The target is an EF-hand domain-containing protein from Neoptera, and the chain shown may be one domain of it.

Target sequence: MRQTDVWRSCNKIRAAVFRTGVDLRRWLQPLDPRRTGLLSESQFVSVLAGPLRAAVALSADEIAQLADYFRAADGRVLYQQLCELIHGQSIVLHTF

Starting nanobody, numbered sequentially like the target: EVQLVESGGGLVQAGGSLRLSCVASGITLSNNILAWYRQPPGNERDWVATIDRDIKLYADSVKGRFTVSRDNAKNTLYLQMNSLEPEDTATYYCWDLSNDIWGQGTLVTVSS

Computed backbone of the complex, before any changes:
Amino acid sequence: MRQTDVWRSCNKIRAAVFRTGVDLRRWLQPLDPRRTGLLSESQFVSVLAGPLRAAVALSADEIAQLADYFRAADGRVLYQQLCELIHGQSIVLHTF
Amino acid sequence: EVQLVESGGGLVQAGGSLRLSCVASGITLSNNILAWYRQPPGNERDWVATIDRDIKLYADSVKGRFTVSRDNAKNTLYLQMNSLEPEDTATYYCWDLSNDIWGQGTLVTVSS
């Protein structure tokens, strides 16, 4: 997946966070009680395509592309890195 | 023992209304992310609605017809279903996403 496609999807998520107050960490971390920073792809997709879909409005293809971009060597998804990108530092959205 | 128990399902005619309840025991639902899912006969579970504090999210197929809410004093999650359609026929499940716990389901049948 190209870097620009990831940033476009992340911009949609940041806009949803701003509009709704959704906190990705509250939605994803409970599925990772050992705090590994990883979720299975099915766990990641289930949250994004299910309860979070109405806030963020990512397509199935966009969700799959995010999962691919954040995929760890063992096939799981580095969801903590996505959360840090969305909630940790906001300057990445800046176009100027 | 930690349990979520759904109730309020039944047979209703198209255009009718039902309110589902999900009562928790052994855990407190306040401040948790809670959801309703449904499983139509012969199909997979589909997301219906989610509540996170004051944030309420709905699947497109139910927007404007269904309302999710909670009563923290009763430790209960609700789903108000209005303008029911035959396509809403399913077993409805509540899910506490924060604890990853599911209820056993309540059947809703909508006849034409």

Every structure and every verdict on binding below comes from a structure prediction model; nothing here has been measured in an assay.

### p.Asn31Ala/p.Tyr58Phe

This design, which pairs a CDR1 substitution with one in CDR2, is disfavored by the calculation, so the starting nanobody remains the reference. There, the backbone of Asn31 hydrogen-bonds to the target's Arg26, while Tyr58 only grazes the target's Ala54. The model cannot place either new side chain with confidence. Alanine still has a backbone, so the lost side chain does not by itself explain the result, and the pair leaves the two effects unseparated.

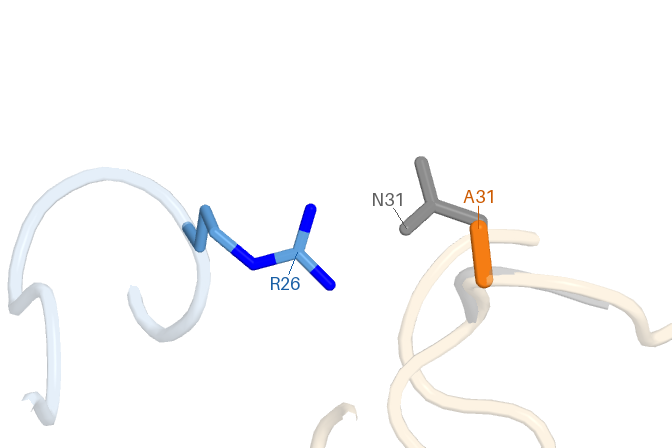
p.Asn31Ala laid onto the reference's pose, with the old side chain in gray, the new one in orange and the target's Arg26 in blue. Throughout, dashed lines are the polar contacts of just the one model drawn; some don't hold up in repeat predictions, and the text doesn't count them.

### p.Ser98Gln

Replacing Ser98 in CDR3 with glutamine gives a poorer predicted binder, and the reference is unchanged. Ser98 sits at the edge of the interface, making slight contact with the target's Pro30. No reliable position is predicted for Gln98. A likely reason is size: a longer polar side chain has to fit where a very small one sat, beside a nonpolar proline.

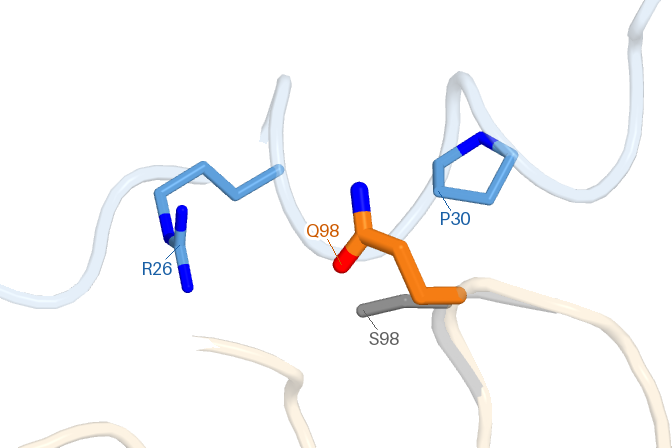
p.Ser98Gln laid onto the reference's pose, with the target's Arg26 and Pro30.

### p.Asp52Leu/p.Arg53Thr

Changing these two CDR2 neighbors together is disfavored by the calculation; the starting nanobody is still the reference. Asp52 forms a salt bridge with the target's Arg26 and a hydrogen bond to its Trp27. Arg53 lies against the same target arginine despite their like charges. In the variant, neither contact is confidently predicted. Leucine cannot replace the negative charge of Asp52, which probably contributes, but the share owed to Arg53 is unknown.

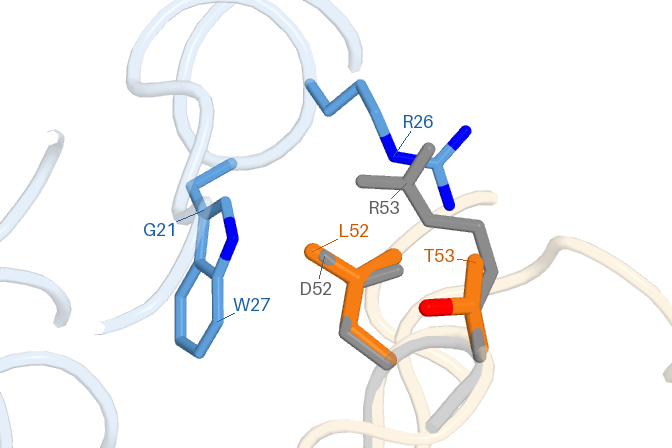
p.Asp52Leu/p.Arg53Thr laid onto the reference's pose, with the target's Gly21, Arg26 and Trp27.

### p.Ile33Glu

With glutamate at position 33 in CDR1, the design is a poorer predicted binder and is not carried forward. Ile33 rests against the target's Arg26 and Trp27. An acid might be expected to suit the arginine, yet the model finds no dependable placement for Glu33. Perhaps the charge is poorly suited to the tryptophan side of this contact.

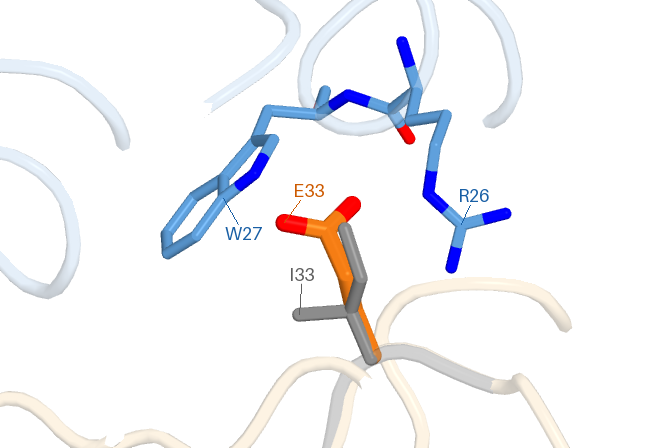
p.Ile33Glu laid onto the reference's pose, with the target's Arg26 and Trp27.

### p.Ile33Pro

Proline at the same position is strongly favored by the calculation, and this design becomes the new reference. Pro33 touches the same two target residues as Ile33 did, Arg26 and Trp27. Around it, the binder's Asp52 now also packs against both, and Trp95 reaches the target's Pro51, while Leu57 gives up Trp27 and Ala54. Proline keeps the surface nonpolar, but these modest exchanges do not explain so large a predicted gain.

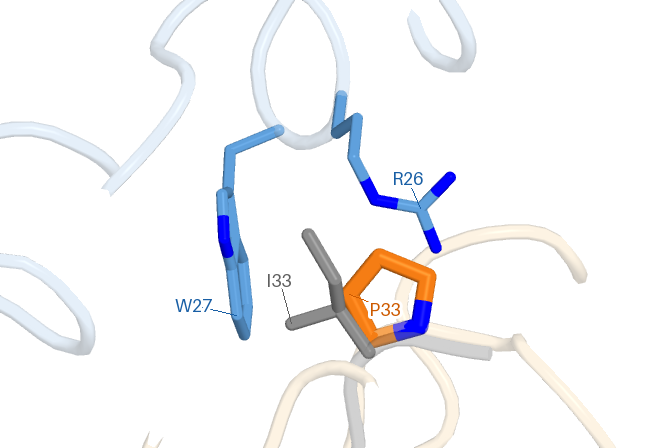
p.Ile33Pro, with the target's Arg26 and Trp27.

### p.Arg53Ala

Trimming Arg53 in CDR2 to alanine yields a poorer predicted binder, so the Pro33 design stays the reference. Arg53 lies along the target's Arg26, two positive charges close together. Ala53 keeps no steady contact with the target. The substitution removes the like-charge repulsion, but it also removes the bulk that made the contact, and that loss appears to matter more.

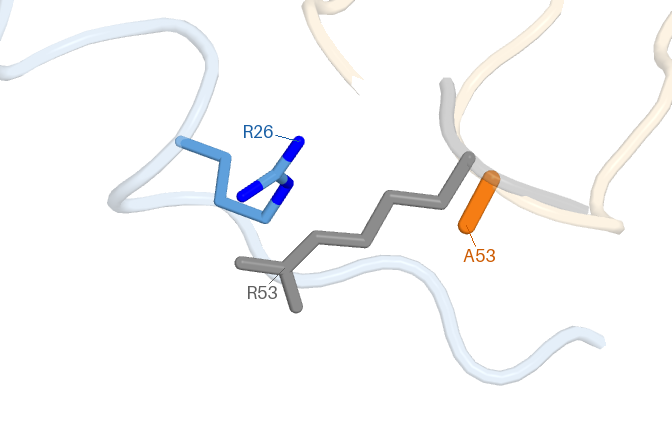
p.Arg53Ala, with the target's Arg26.

### p.Pro33Gly

Glycine in place of Pro33 is strongly disfavored by the calculation, and the reference does not change. Pro33 covers part of the target's Arg26 and Trp27; for Gly33 the model offers no trustworthy placement. Having no side chain, glycine presents almost no nonpolar surface to the tryptophan, which is a plausible cause.

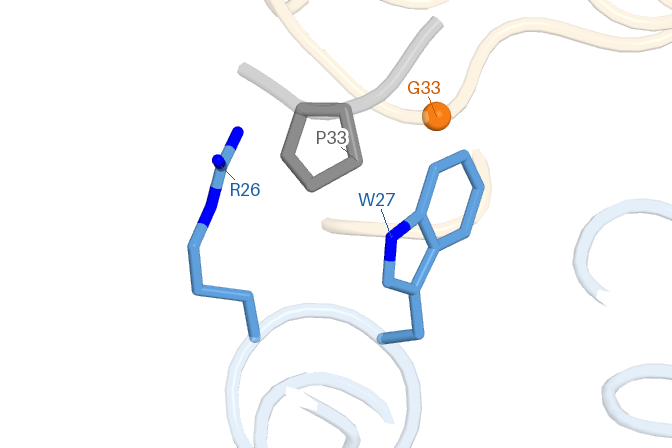
p.Pro33Gly, with the target's Arg26 and Trp27.

### p.Thr50Val

Valine at position 50 in CDR2 makes a much poorer predicted binder, leaving the Pro33 design as the reference. The side chain of Thr50 hydrogen-bonds to the backbone of the target's Pro51 and also packs against Trp27. Valine is close to threonine in size but lacks the hydroxyl, so it cannot make that hydrogen bond. Its contacts are not confidently predicted, and the missing hydroxyl is the likeliest reason.

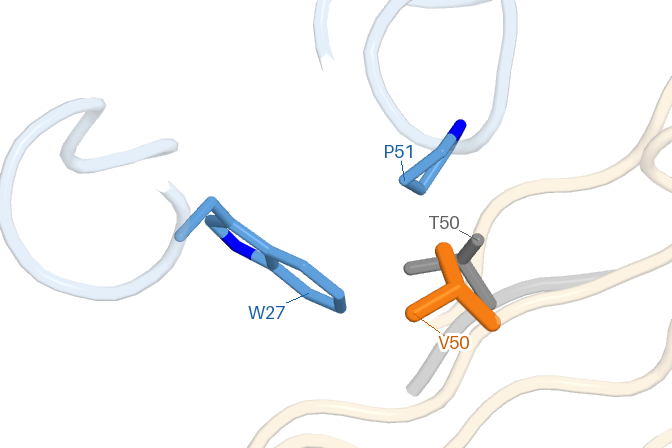
p.Thr50Val, with the target's Trp27 and Pro51.

### p.Asp52Leu/p.Leu57Ala

These two CDR2 substitutions together are strongly disfavored by the calculation, and the reference holds. Asp52 packs on the target's Arg26 and Trp27, with a salt bridge to the first and a hydrogen bond to the second. Leu57 sits against the target's Leu52 and Ala55. Neither replacement is placed reliably. One removes a charge and the other shrinks a nonpolar contact; either could be responsible, and the pair does not say which.

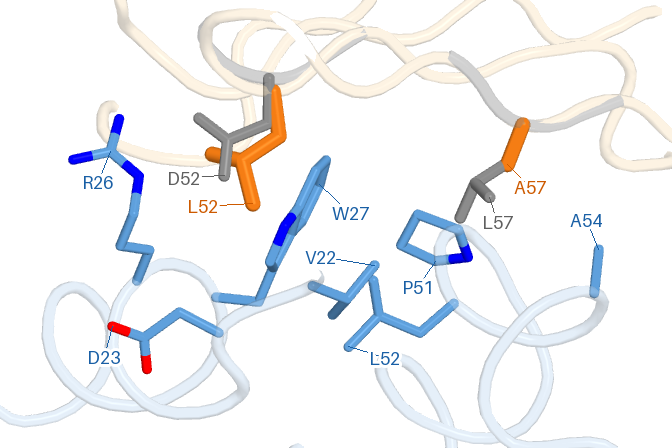
p.Asp52Leu/p.Leu57Ala laid onto the reference's pose, with the target's Val22, Asp23, Arg26, Trp27, Pro51, Leu52 and Ala54.

### p.Pro33Val/p.Ser98Thr

Combining valine in CDR1 with threonine in CDR3 gives a much poorer predicted binder, so Pro33 and Ser98 are retained. Pro33 contacts the target's Arg26 and Trp27, and Ser98 lightly touches Pro30. Confidence is lost at both positions. Valine is nonpolar, as proline is, so polarity alone does not account for the result, and Thr98 may share the blame.

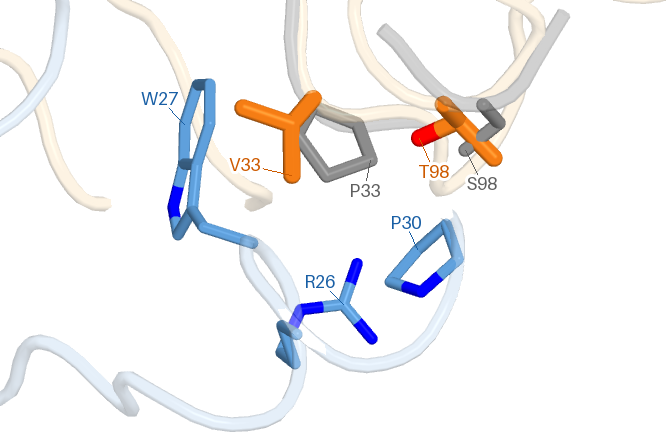
p.Pro33Val/p.Ser98Thr laid onto the reference's pose, with the target's Arg26, Trp27 and Pro30.

### p.Pro33Asp

Aspartate at position 33 is strongly disfavored by the calculation; the reference stays as it was. The new acid would lie near the target's Arg26, but also near Trp27, and the model does not settle on a position for it. As with glutamate here, the opposite charge brings no predicted benefit, perhaps because the nonpolar contact with the tryptophan is given up.

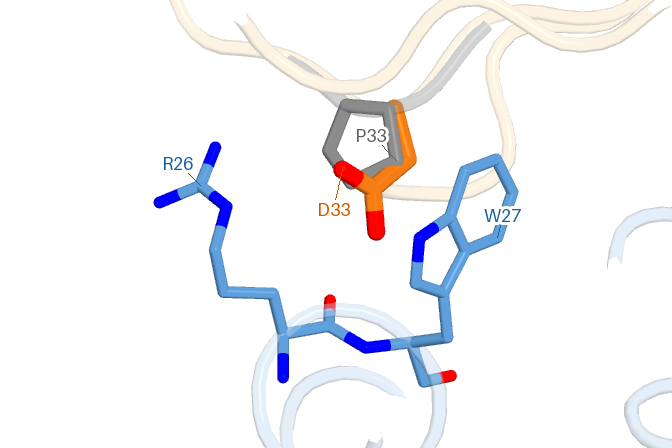
p.Pro33Asp laid onto the reference's pose, with the target's Arg26 and Trp27.

### p.Leu57Lys

Lysine in place of Leu57 in CDR2 makes a much poorer predicted binder, and leucine is kept. Leu57 packs against the target's Leu52 and Ala55, both nonpolar. No contact of Lys57 is predicted with confidence. A positive charge set against such a surface, with no partner to offset it, is a reasonable explanation.

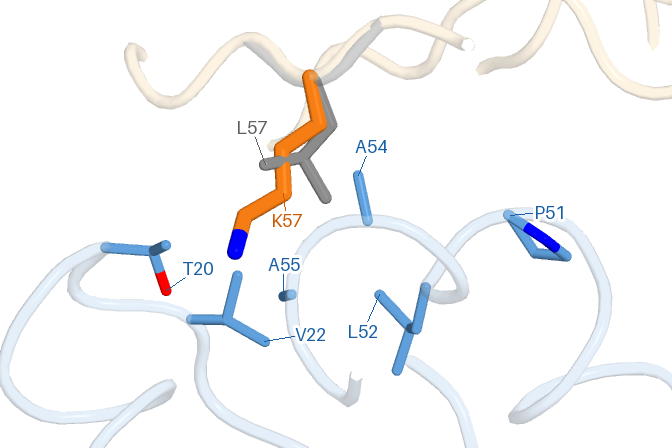
p.Leu57Lys laid onto the reference's pose, with the target's Thr20, Val22, Pro51, Leu52, Ala54 and Ala55.

### p.Thr50Ser/p.Leu97Asn

This pair, one substitution in CDR2 and one in CDR3, is favored by the calculation, and the design becomes the reference. Ser50 keeps the side-chain hydrogen bond to the backbone of the target's Pro51 and now packs on that residue as well as on Trp27. Asn97 gives up Leu97's contact with the target's Pro30 but gains a side-chain hydrogen bond to the backbone of Trp27. Asp52 loses its hydrogen bond to Trp27. Which substitution earns the predicted gain is not yet clear.

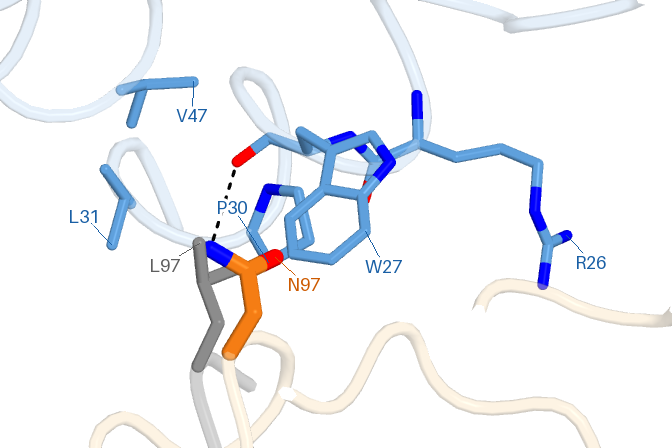
p.Leu97Asn, with the target's Arg26, Trp27, Pro30, Leu31 and Val47.

### p.Leu57Phe

Phenylalanine at position 57 leaves predicted binding about the same, so the reference keeps its leucine. Leu57 packs on the target's Leu52, Ala54 and Ala55. Phe57 holds the two alanines, leaves Leu52, and reaches Thr20 and Val22, while the binder's Ile55 loses its contact with Val22. The larger nonpolar ring seems to trade contacts rather than add to them.

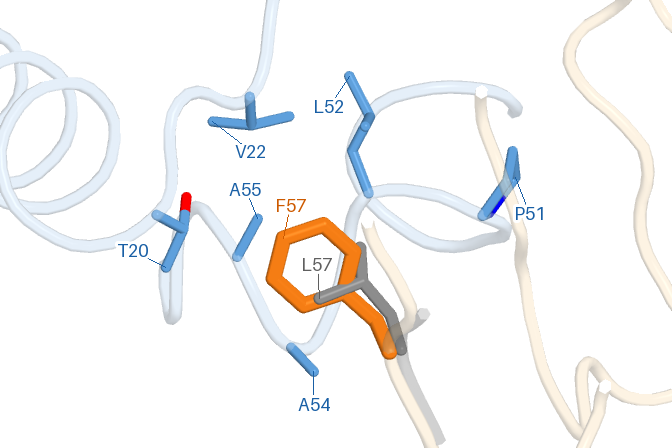
p.Leu57Phe, with the target's Thr20, Val22, Pro51, Leu52, Ala54 and Ala55.

### p.Asn31Met/p.Pro33Gln

Two CDR1 substitutions made together produce a roughly equal predicted binder, and the reference is not replaced. Met31 retains the backbone hydrogen bond to the target's Arg26. Gln33 still packs on Arg26 and Trp27, and adds hydrogen bonds to Arg26, including one to its backbone. An uncharged polar side chain can apparently serve here, at least alongside Met31.

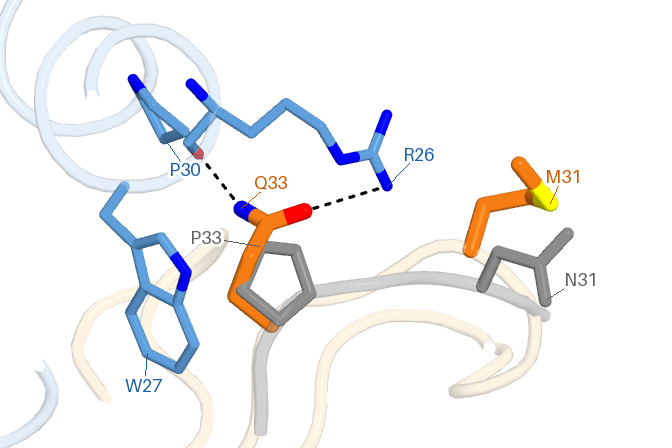
p.Asn31Met/p.Pro33Gln, with the target's Arg26, Trp27 and Pro30.

### p.Asn97Leu

Returning position 97 to leucine, with Ser50 in place, makes little difference to the calculation, and Asn97 stays in the reference. Leu97 loses the hydrogen bond to the backbone of the target's Trp27 but packs on Trp27, Pro30 and Leu31. Polar bonding and nonpolar contact seem to balance. Because this design differs from the earlier Pro33 reference only by Ser50, it suggests that serine accounts for most of the gain predicted for the earlier pair.

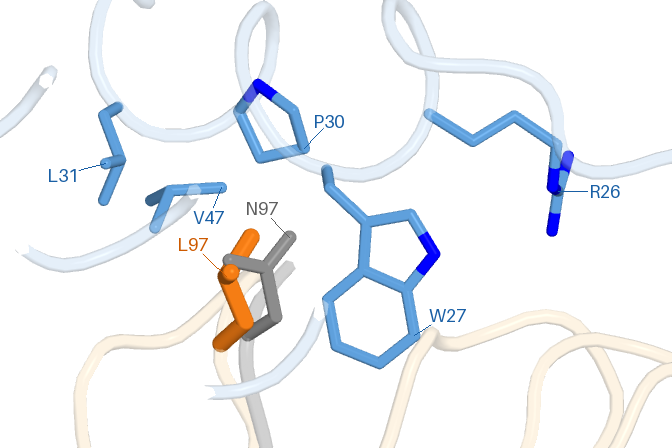
p.Asn97Leu, with the target's Arg26, Trp27, Pro30, Leu31 and Val47.

### p.Asp100Arg

Arginine at position 100 in CDR3 gives a better predicted binder, and this design is the new reference. Asp100 packs on the target's Leu31; Arg100 keeps that contact and adds Pro33 of the target. The longer side chain probably helps by covering more surface. No charged partner is predicted for it, so the contacts do not point to a salt bridge.

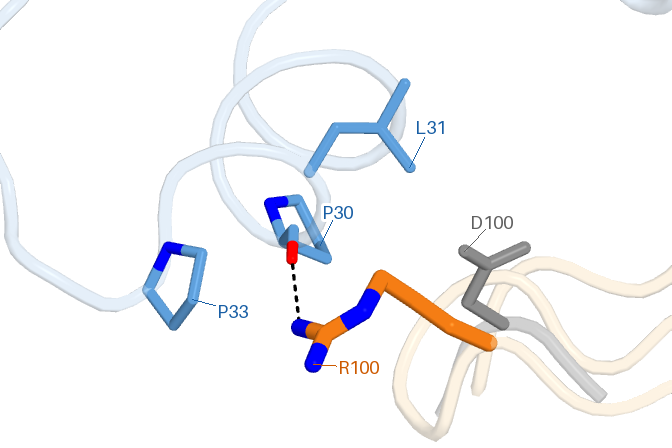
p.Asp100Arg, with the target's Pro30, Leu31 and Pro33.

### p.Leu57Ser

Serine at position 57 is disfavored by the calculation, and the Arg100 design remains the reference. Leu57's packing on the target's Leu52 and Ala55 shrinks to faint contact with Pro51, Ala54 and Ala55. Elsewhere, Asn97 gains a hydrogen bond to the backbone of the target's Arg26, but the binder's Asp46 loses its salt bridge with the target's Arg53. Serine is small and polar, a poor substitute for leucine on a nonpolar patch.

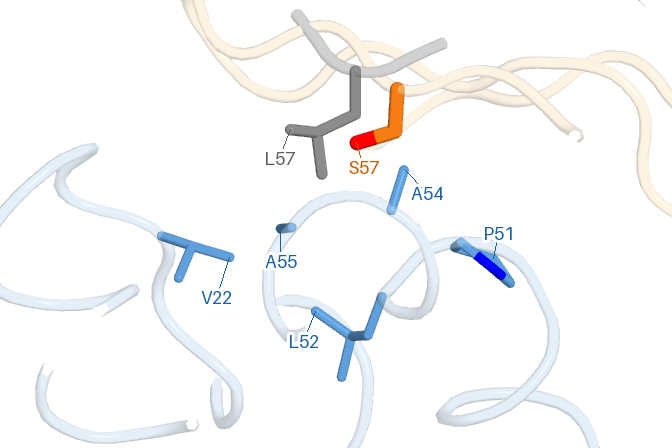
p.Leu57Ser, with the target's Val22, Pro51, Leu52, Ala54 and Ala55.

### The overall best

The best predicted binder is the Arg100 design, which carries p.Ile33Pro/p.Thr50Ser/p.Leu97Asn/p.Asp100Arg and is strongly favored over the starting nanobody.

Final nanobody sequence: EVQLVESGGGLVQAGGSLRLSCVASGITLSNNPLAWYRQPPGNERDWVASIDRDIKLYADSVKGRFTVSRDNAKNTLYLQMNSLEPEDTATYYCWDNSNRIWGQGTLVTVSS

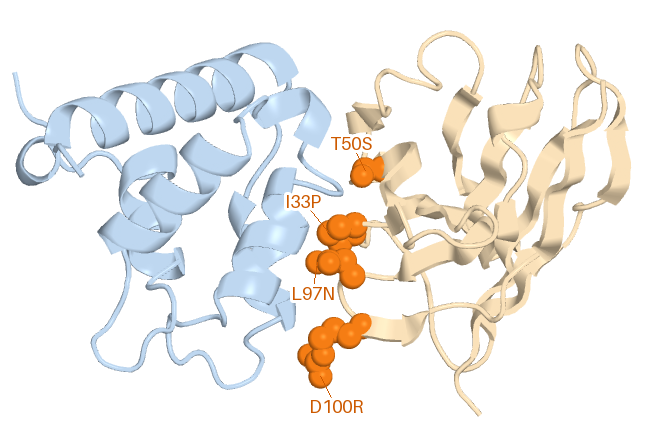
The whole final complex, with the target in pale blue, the binder in pale orange, and the side chains that differ from the start as orange spheres.

### What this target wants from a binder

The predictions favor a binder centered on the target's Arg26 and Trp27. Position 33 faces both. Proline is the best choice tested there, and glutamine is tolerated alongside Met31. Glycine and the acids are disfavored, as is valine, though valine was tried only with Thr98.

Position 50 calls for a small side chain with a hydroxyl that can bond to the backbone of the target's Pro51: serine or threonine, not valine. Asp52 supplies the negative charge that pairs with the target's Arg26. Replacing it with leucine fares badly, but only in combinations. Arg53 is worth keeping for its packing, despite the like charge nearby.

Position 57 needs a sizable nonpolar side chain. Leucine and phenylalanine are about equal, while lysine and serine are disfavored. Position 97 accepts either asparagine or leucine, and position 100 favors a long arginine over aspartate. At position 98, the small serine is safer than glutamine.

Above all, the predictions advise against placing an acid at position 33 simply because an arginine is near, and against putting charge or small polar groups on the nonpolar patch beneath position 57.